Interviewer: The target is a STAS/SEC14 domain-containing protein from a BD1-7 clade bacterium.

Target sequence: MLVKIDLGIADNLAYSWSGRISEDDMLRVLTDIRNATADDRKISFYQEIHSFDGIELDALVEKIRLLFDISIRHFKTIVLVTDKKWMHKLALIEDRLFQNVSIQCFSSDKKADAHAFIKAQ

Starting nanobody, numbered sequentially along the chain: QVQLQESGGGLVQPGGSLRLSCTASESILSLSAMGWYRQISGKERELVARIIIGDDDTDYSDSVKGRFTITRDNTKNTVYLQMNSLKRGDTAVYYCNAVRSILLFLLAIWGQGTQVTVSS

This is the structural model for those sequences.
């Protein structure tokens, strides 16, 4: 299940991910990203991950990756809120890989810190 | 498209062992994580084991800790699940899973599953 969140922050997209995520849900997120990054605007991206272990979209993985690569330079900040330790590890790895993007992961009891982090960027 | 092929499932008696294999159609070094989930009949799919490709950190569900071990062989693009001291409650369809992550956008790839049956 995908739910869009309004954090009240300019140039931000925020979502909550739980359970199964449909192809249509992913296409809506990709469309939102494309619209929000129109005219070379940069955005922050906020995710909450609860009971979700990835998207079941094997047939569309390359399409999603390609669309995301086209928009990647328009991200300044990416925040993930989750209690899954393996996702915290991925955030550390990716923050080193994508030097032009600030990437940070917070536990669920630190949502306020995550929100403050986005605002300070 | 990355594809995952599982093998090694079957019928085994309680206390027995099996080794599952999952081979990726391209280098596993391009993936962020690989692992195994299982679906016990009538239940939701649950994590069994995961390995982070970048640093070999592993994660196990409490129900399999000390009995199951996940390992990888980069030269064969294969991840293994060694299952020891099997119990009837381990009977399930086991699915290989891979995750590709780009900017924490988590894209999952699933195998077709292999049946493990623990019965006398």
């Amino acid at each position: 299940m995908l739910v869009k969140i309004d954090l009240g922050i300019a140039d931000n997209l925020a979502y909550s991910w739980s359970g199964r995520i449909s192809e249509d849900d992913m296409l809506r997120v990709l469309t939102d990203i494309r619209n929000a990054t129109a005219d070379d605007r940069k955005i922050s991206f906020y995710q909450e991950i609860h009971s979700f272990d990835g998207i079941e979209l094997d047939a569309l993985v390359e399409k999603i990756r390609l669309l995301f690569d086209i928009s990647i330079r328009h991200f300044k900040t990416i925040v993930l809120v989750t209690d899954k330790k393996w996702m915290h590890k991925l955030a550390l790895i990716e923050d080193r890989l994508f030097q032009n993007v600030s990437i940070q992961c917070f536990s669920s009891d630190k949502k306020a810190d995550a929100h403050a982090f986005i605002k300070a960027q | 498209q990355v594809q995952l092929q599982e093998s090694g499932g079957g019928l085994v008696q309680p206390g027995g062992s099996l080794r599952l294999s999952c081979t990726a159609s391209e280098s596993i070094l391009s993936l962020s994580a690989m692992g195994w989930y299982r679906q016990i009949s009538g239940k939701e799919r649950e994590l069994v084991a995961r390995i982070i490709i970048g640093d070999d950190d592993t994660d196990y569900s409490d129900s399999v800790k000390g009995r199951f071990t996940i390992t990888r062989d980069n030269t064969k693009n294969t991840v293994y699940l060694q299952m020891n001291s099997l119990k009837r409650g381990d009977t399930a369809v086991y699915y290989c899973n891979a995750v590709r992550s780009i900017l924490l956008f988590l894209l999952a790839i699933w195998g077709q599953g292999t049946q493990v049956t623990v019965s006398s």

Designer: Every structure and binding outcome here is computed, not measured.

Interviewer: Does a mutant with glycine in place of the binder's Leu107 outperform the starting sequence at binding?

Designer: No, it is predicted to underperform badly. Leu107, in CDR3, rests against the target's Val61 and Ile64, and the mutant has no reliable pose. Glycine removes that hydrophobic side chain and probably loosens the loop.

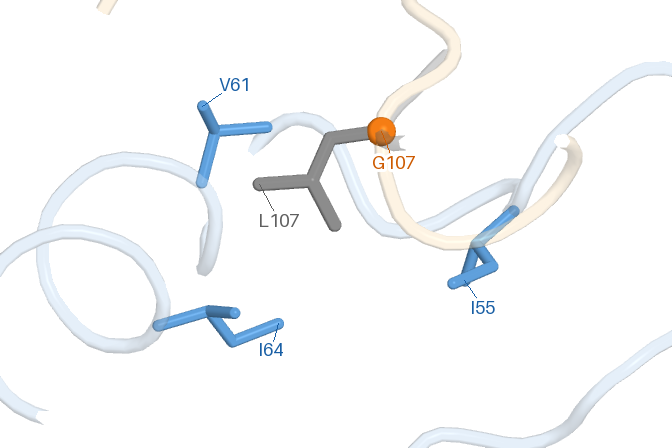
Glycine in place of Leu107, overlaid on the parent's pose near target Ile55, Val61 and Ile64, with the old side chain gray, the new residue orange and the target blue. In every panel, a dashed line is a polar contact in that particular model; the text follows the consensus of the predictions, so the two can differ.

Interviewer: Tyrosine in place of Ile52, together with glycine in place of Leu107: keep or toss?

Designer: Toss; predicted binding worsens greatly. Ile52, in CDR2, lies against the target's Trp86 and Leu90, but again no trustworthy pose emerges. The glycine is damaging enough alone, so this says little about tyrosine.

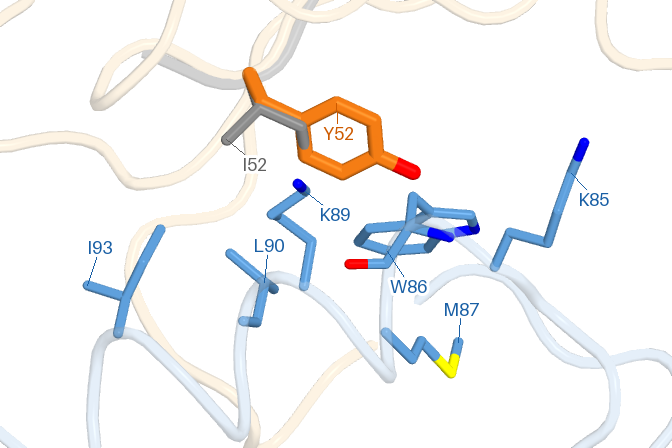
Tyrosine in place of Ile52, overlaid on the parent's pose near target Trp86, Lys89 and Leu90.

Interviewer: Are valine in place of Leu103 and tyrosine in place of Phe105 likely to hurt the interaction?

Designer: Yes, they likely hurt it badly. The pose shifts, and the shorter valine loses the target's Phe98 and a backbone hydrogen bond to Glu94. Residue 105 leaves the target's Met26 and Phe68 for Phe52, Trp86 and Met87. Either CDR3 mutation could be responsible.

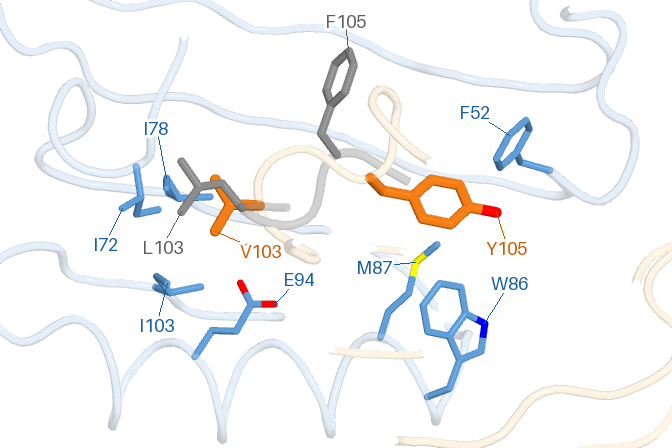
Valine in place of Leu103 and tyrosine in place of Phe105, with target Phe52, Ile72, Ile78 and Trp86.

Interviewer: Would phenylalanine in place of Leu106 and serine in place of Ala108 tighten or loosen the grip?

Designer: Tighten it, in the prediction. Leu106 packs against only the target's Met87, whereas phenylalanine also reaches Ile49, Leu80, Trp86 and Leu90, apparently filling a hydrophobic hollow. Ser108 keeps the backbone hydrogen bond to the target's Ile55 and adds one to Leu57. The pair shares the credit, and this becomes the parent sequence.

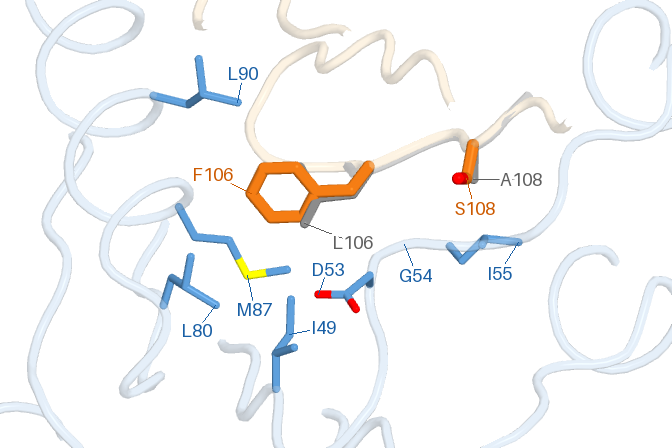
Phenylalanine in place of Leu106 and serine in place of Ala108, with target Ile49, Ile55, Leu80 and Met87.

Interviewer: If the binder carried leucine in place of Phe106 and glutamate in place of Ser108, would binding get stronger?

Designer: No, it is expected to weaken sharply. Leucine retreats to the target's Met87, and Glu108 touches Phe52 and Gly54 but loses the backbone bonds to Ile55 and Leu57. Packing and backbone pairing suffer together.

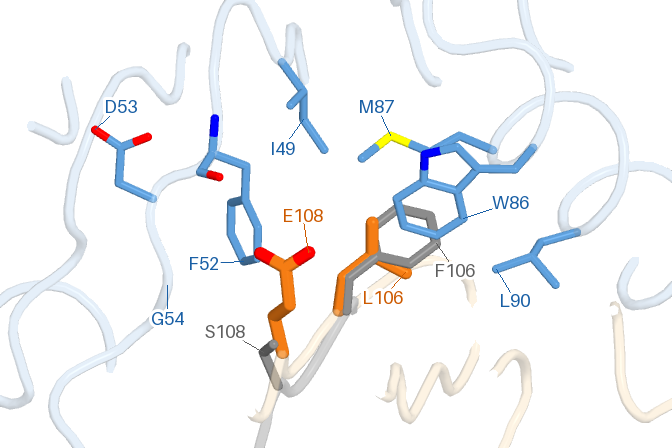
Leucine in place of Phe106 and glutamate in place of Ser108, with target Phe52, Gly54, Trp86 and Met87.

Interviewer: Does a mutant with glycine in place of Asp57 and glutamate in place of Ser108 outperform the parent sequence?

Designer: No, it underperforms in the model. The binder's Asp57, in CDR2, forms a salt bridge with the target's Lys89, which glycine only grazes. Glu108 again gives up the backbone pairing, so the salt bridge's own value is unclear.

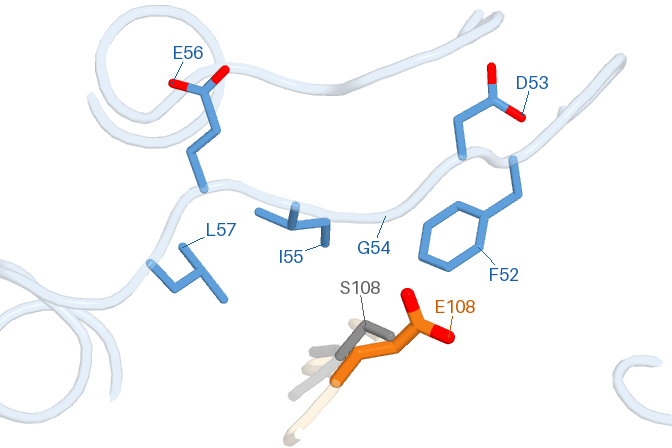
Glutamate in place of Ser108, with target Phe52, Asp53, Ile55 and Leu57.

Interviewer: Phenylalanine in place of Leu104: keep or toss?

Designer: Toss; computed binding worsens greatly. Leu104 nestles among the target's Ile78, Leu80, Ala91 and Ile103. The ring loses Leu80, Ala91 and the backbone bond to Glu94, and the binder's neighbouring Leu103 loses its Glu94 bond too. The ring probably fits this pocket poorly and displaces the loop.

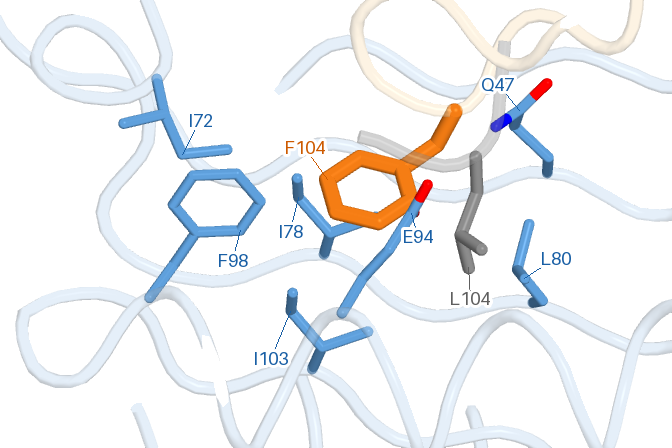
Phenylalanine in place of Leu104, with target Gln47, Ile78, Leu80 and Glu94.

Interviewer: Are isoleucine in place of Val99 and leucine in place of Phe106 likely to hurt the interaction?

Designer: Yes, they likely do. Ile99, early in CDR3, meets the target's Trp86 just as valine does. Leu106 gains a backbone bond to the target's Ile55 but gives up Ile49, Leu80 and Leu90. That lost packing is the likelier cause, though it isn't isolated.

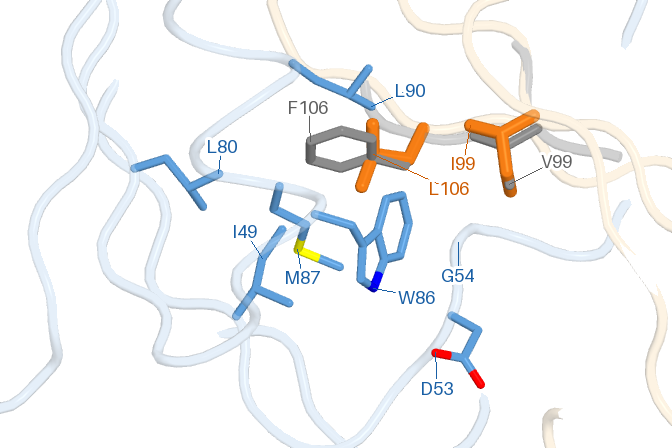
Isoleucine in place of Val99 and leucine in place of Phe106, with target Ile49, Leu80, Trp86 and Leu90.

Interviewer: Would glutamate in place of Ser108, on its own, tighten or loosen the grip?

Designer: Loosen it, by the prediction. The backbone bonds to the target's Ile55 and Leu57 disappear, leaving contact with Phe52. Repulsion from the target's nearby Asp53 and Glu56 may be why. The drop is smaller than when Leu106 accompanies it, which suggests that Phe106 matters too.

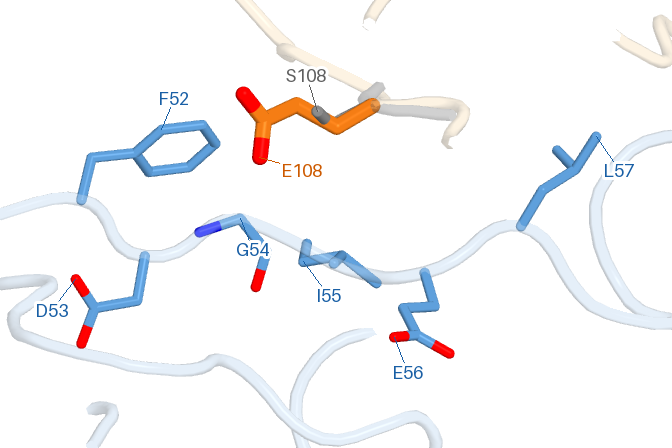
Glutamate in place of Ser108, with target Phe52, Asp53, Ile55 and Glu56.

Interviewer: With leucine in place of Phe105 and lysine in place of Ser108, would binding get stronger?

Designer: No, predicted binding stays about the same, so the parent sequence stands. Residue 105 trades the target's Phe45 for Trp17, Ile55 and Phe68. Lys108 loses the backbone bond to the target's Leu57, but keeps the one to Ile55 and forms a salt bridge with Asp53. Positive charge seems to suit this acidic loop better than negative, although the two mutations could offset each other.

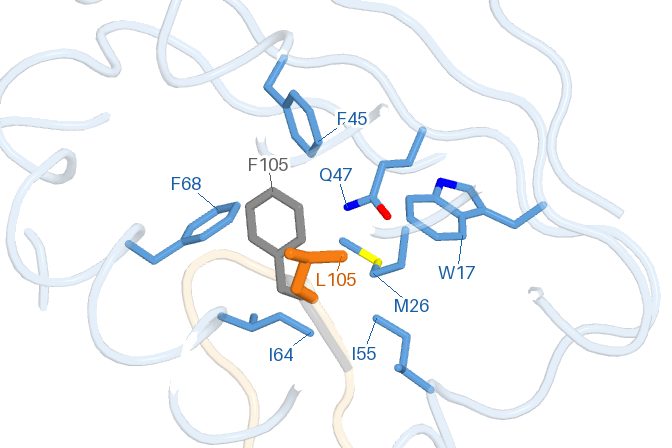
Leucine in place of Phe105, with target Trp17, Phe45, Ile55 and Phe68.

Interviewer: Does a mutant with tyrosine in place of Ile52 and alanine in place of Gly54 outperform the parent sequence?

Designer: Yes, it is predicted to outperform it, and both mutations carry forward. Tyr52 keeps isoleucine's contacts with the target's Lys89 and Leu90 and adds Trp86. Ala54 reaches the target's Ile93, where glycine has no lasting contact. Together they plausibly let CDR2 cover more of this helix's hydrophobic face.

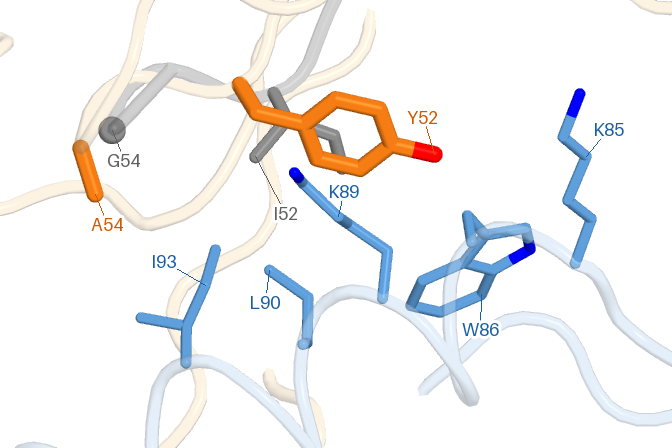
Tyrosine in place of Ile52 and alanine in place of Gly54, with target Trp86, Lys89, Leu90 and Ile93.

Interviewer: Phenylalanine in place of Leu104 with leucine in place of Phe106: keep or toss?

Designer: Toss; modelled binding worsens greatly. Phe104 has plenty of hydrophobic neighbours but loses the backbone bonds to the target's Gln47 and Glu94. Leu106 loses the target's Ile49, Leu80 and Leu90, plus its bond to Ile55. Ring and leucine do not seem interchangeable between these sites.

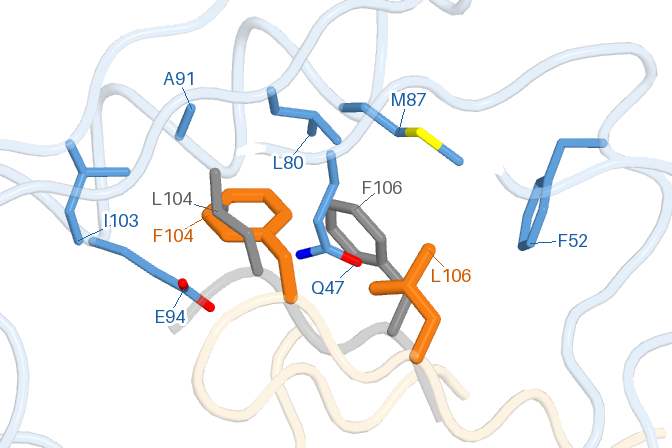
Phenylalanine in place of Leu104 and leucine in place of Phe106, with target Gln47, Leu80, Met87 and Glu94.

Interviewer: Is asparagine in place of Ile102 likely to hurt the interaction?

Designer: No, it should actually help, and this mutant becomes the parent sequence. Like isoleucine, asparagine touches the target's Phe68, but its amide also hydrogen-bonds to the backbone of Leu67 and Ile70. The surrounding loop resettles: the binder's Arg100 moves away from the target's like-charged Arg65 and onto Phe68. The new bonds and reduced repulsion may both contribute.

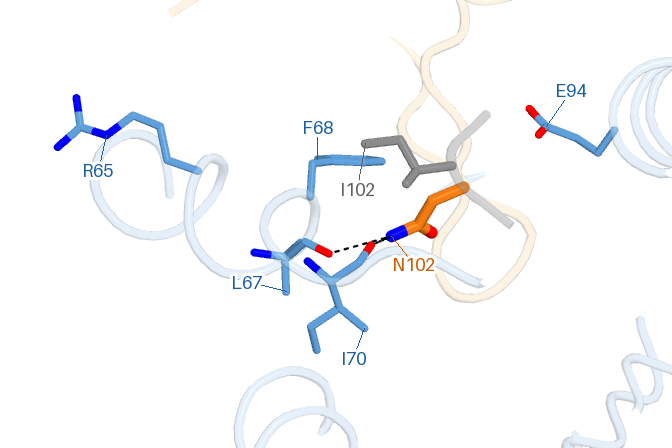
Asparagine in place of Ile102, with target Arg65, Leu67, Phe68 and Ile70.

Interviewer: Would glycine in place of Arg100 and asparagine in place of Leu103 tighten or loosen the grip?

Designer: Loosen it greatly, the model predicts. Arg100 leans on the target's Phe68, and Leu103 sits among Ile72, Leu90, Ala91 and Ile103. Their replacements only brush the target's Glu94. A polar amide probably suits that greasy pocket poorly, though the glycine may share the blame.

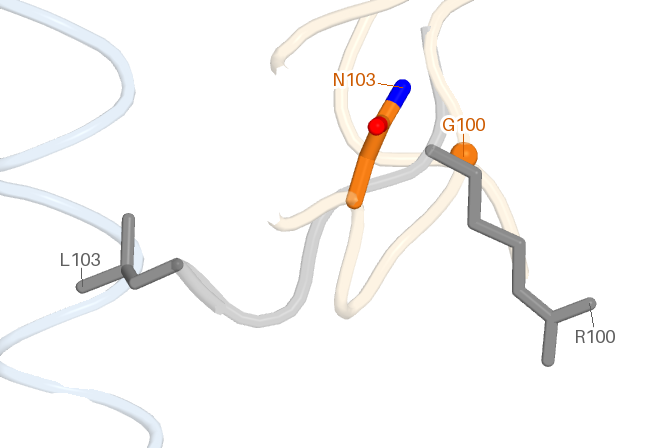
Glycine in place of Arg100 and asparagine in place of Leu103, with the parent overlaid on the new pose and no target residue near enough to draw.

Interviewer: With isoleucine in place of Asn102 and isoleucine in place of Phe106, would binding get stronger?

Designer: No, it is predicted to weaken. Ile102 gains a backbone bond to the target's Glu94 but loses asparagine's bonds to Leu67 and Ile70, and the binder's Arg100 returns near the target's Arg65. Ile106 keeps the target's Trp86 and Met87 but misses Leu80. Undoing the helpful asparagine could explain the loss by itself.

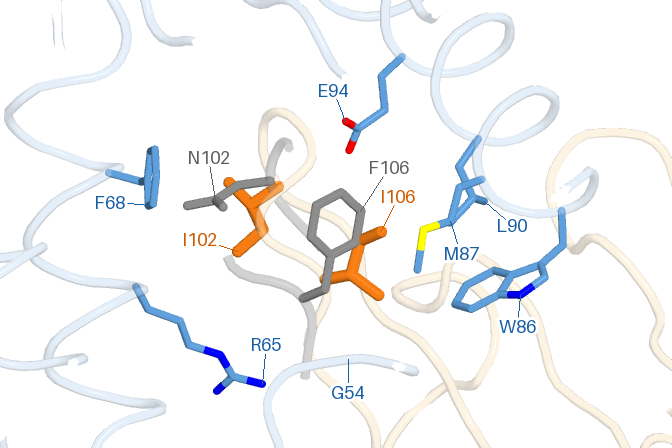
Isoleucine in place of both Asn102 and Phe106, with target Arg65, Phe68, Trp86 and Met87.

Interviewer: Which design comes out best overall?

Designer: The one carrying Tyr52, Ala54, Asn102, Phe106 and Ser108. It is predicted to bind far better than the starting sequence, with a confidently modelled interface.

Its sequence is: QVQLQESGGGLVQPGGSLRLSCTASESILSLSAMGWYRQISGKERELVARIYIADDDTDYSDSVKGRFTITRDNTKNTVYLQMNSLKRGDTAVYYCNAVRSNLLFFLSIWGQGTQVTVSS

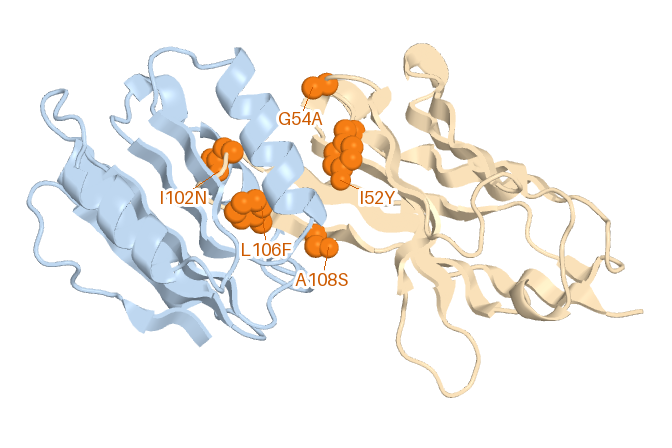
The final complex, with the target pale blue, the binder pale orange and side chains that differ from the start as orange spheres.

Interviewer: What does this target want from a binder?

Designer: The predictions favor a hydrophobic CDR3 run from 103 to 107, held by hydrogen bonds at either end. They favor leucine at 103, 104 and 107, and phenylalanine at 106 against the target's Leu80, Trp86 and Met87. Position 105 carries phenylalanine, though leucine may serve. At one end, Asn102 bonds to the target's backbone at Leu67 and Ile70; at the other, a small residue such as Ser108 pairs with the backbone of Ile55.

In CDR2, they favor Tyr52 with Ala54 over the target's Trp86, Leu90 and Ile93, while the binder's aspartates at 55, 57 and 59 meet the target's Lys89 and Lys85.

They disfavor glycine at 107, phenylalanine at 104 and glutamate at 108. On the evidence of paired mutations only, they also argue against smaller or polar side chains at 103 and against giving up the ring at 106.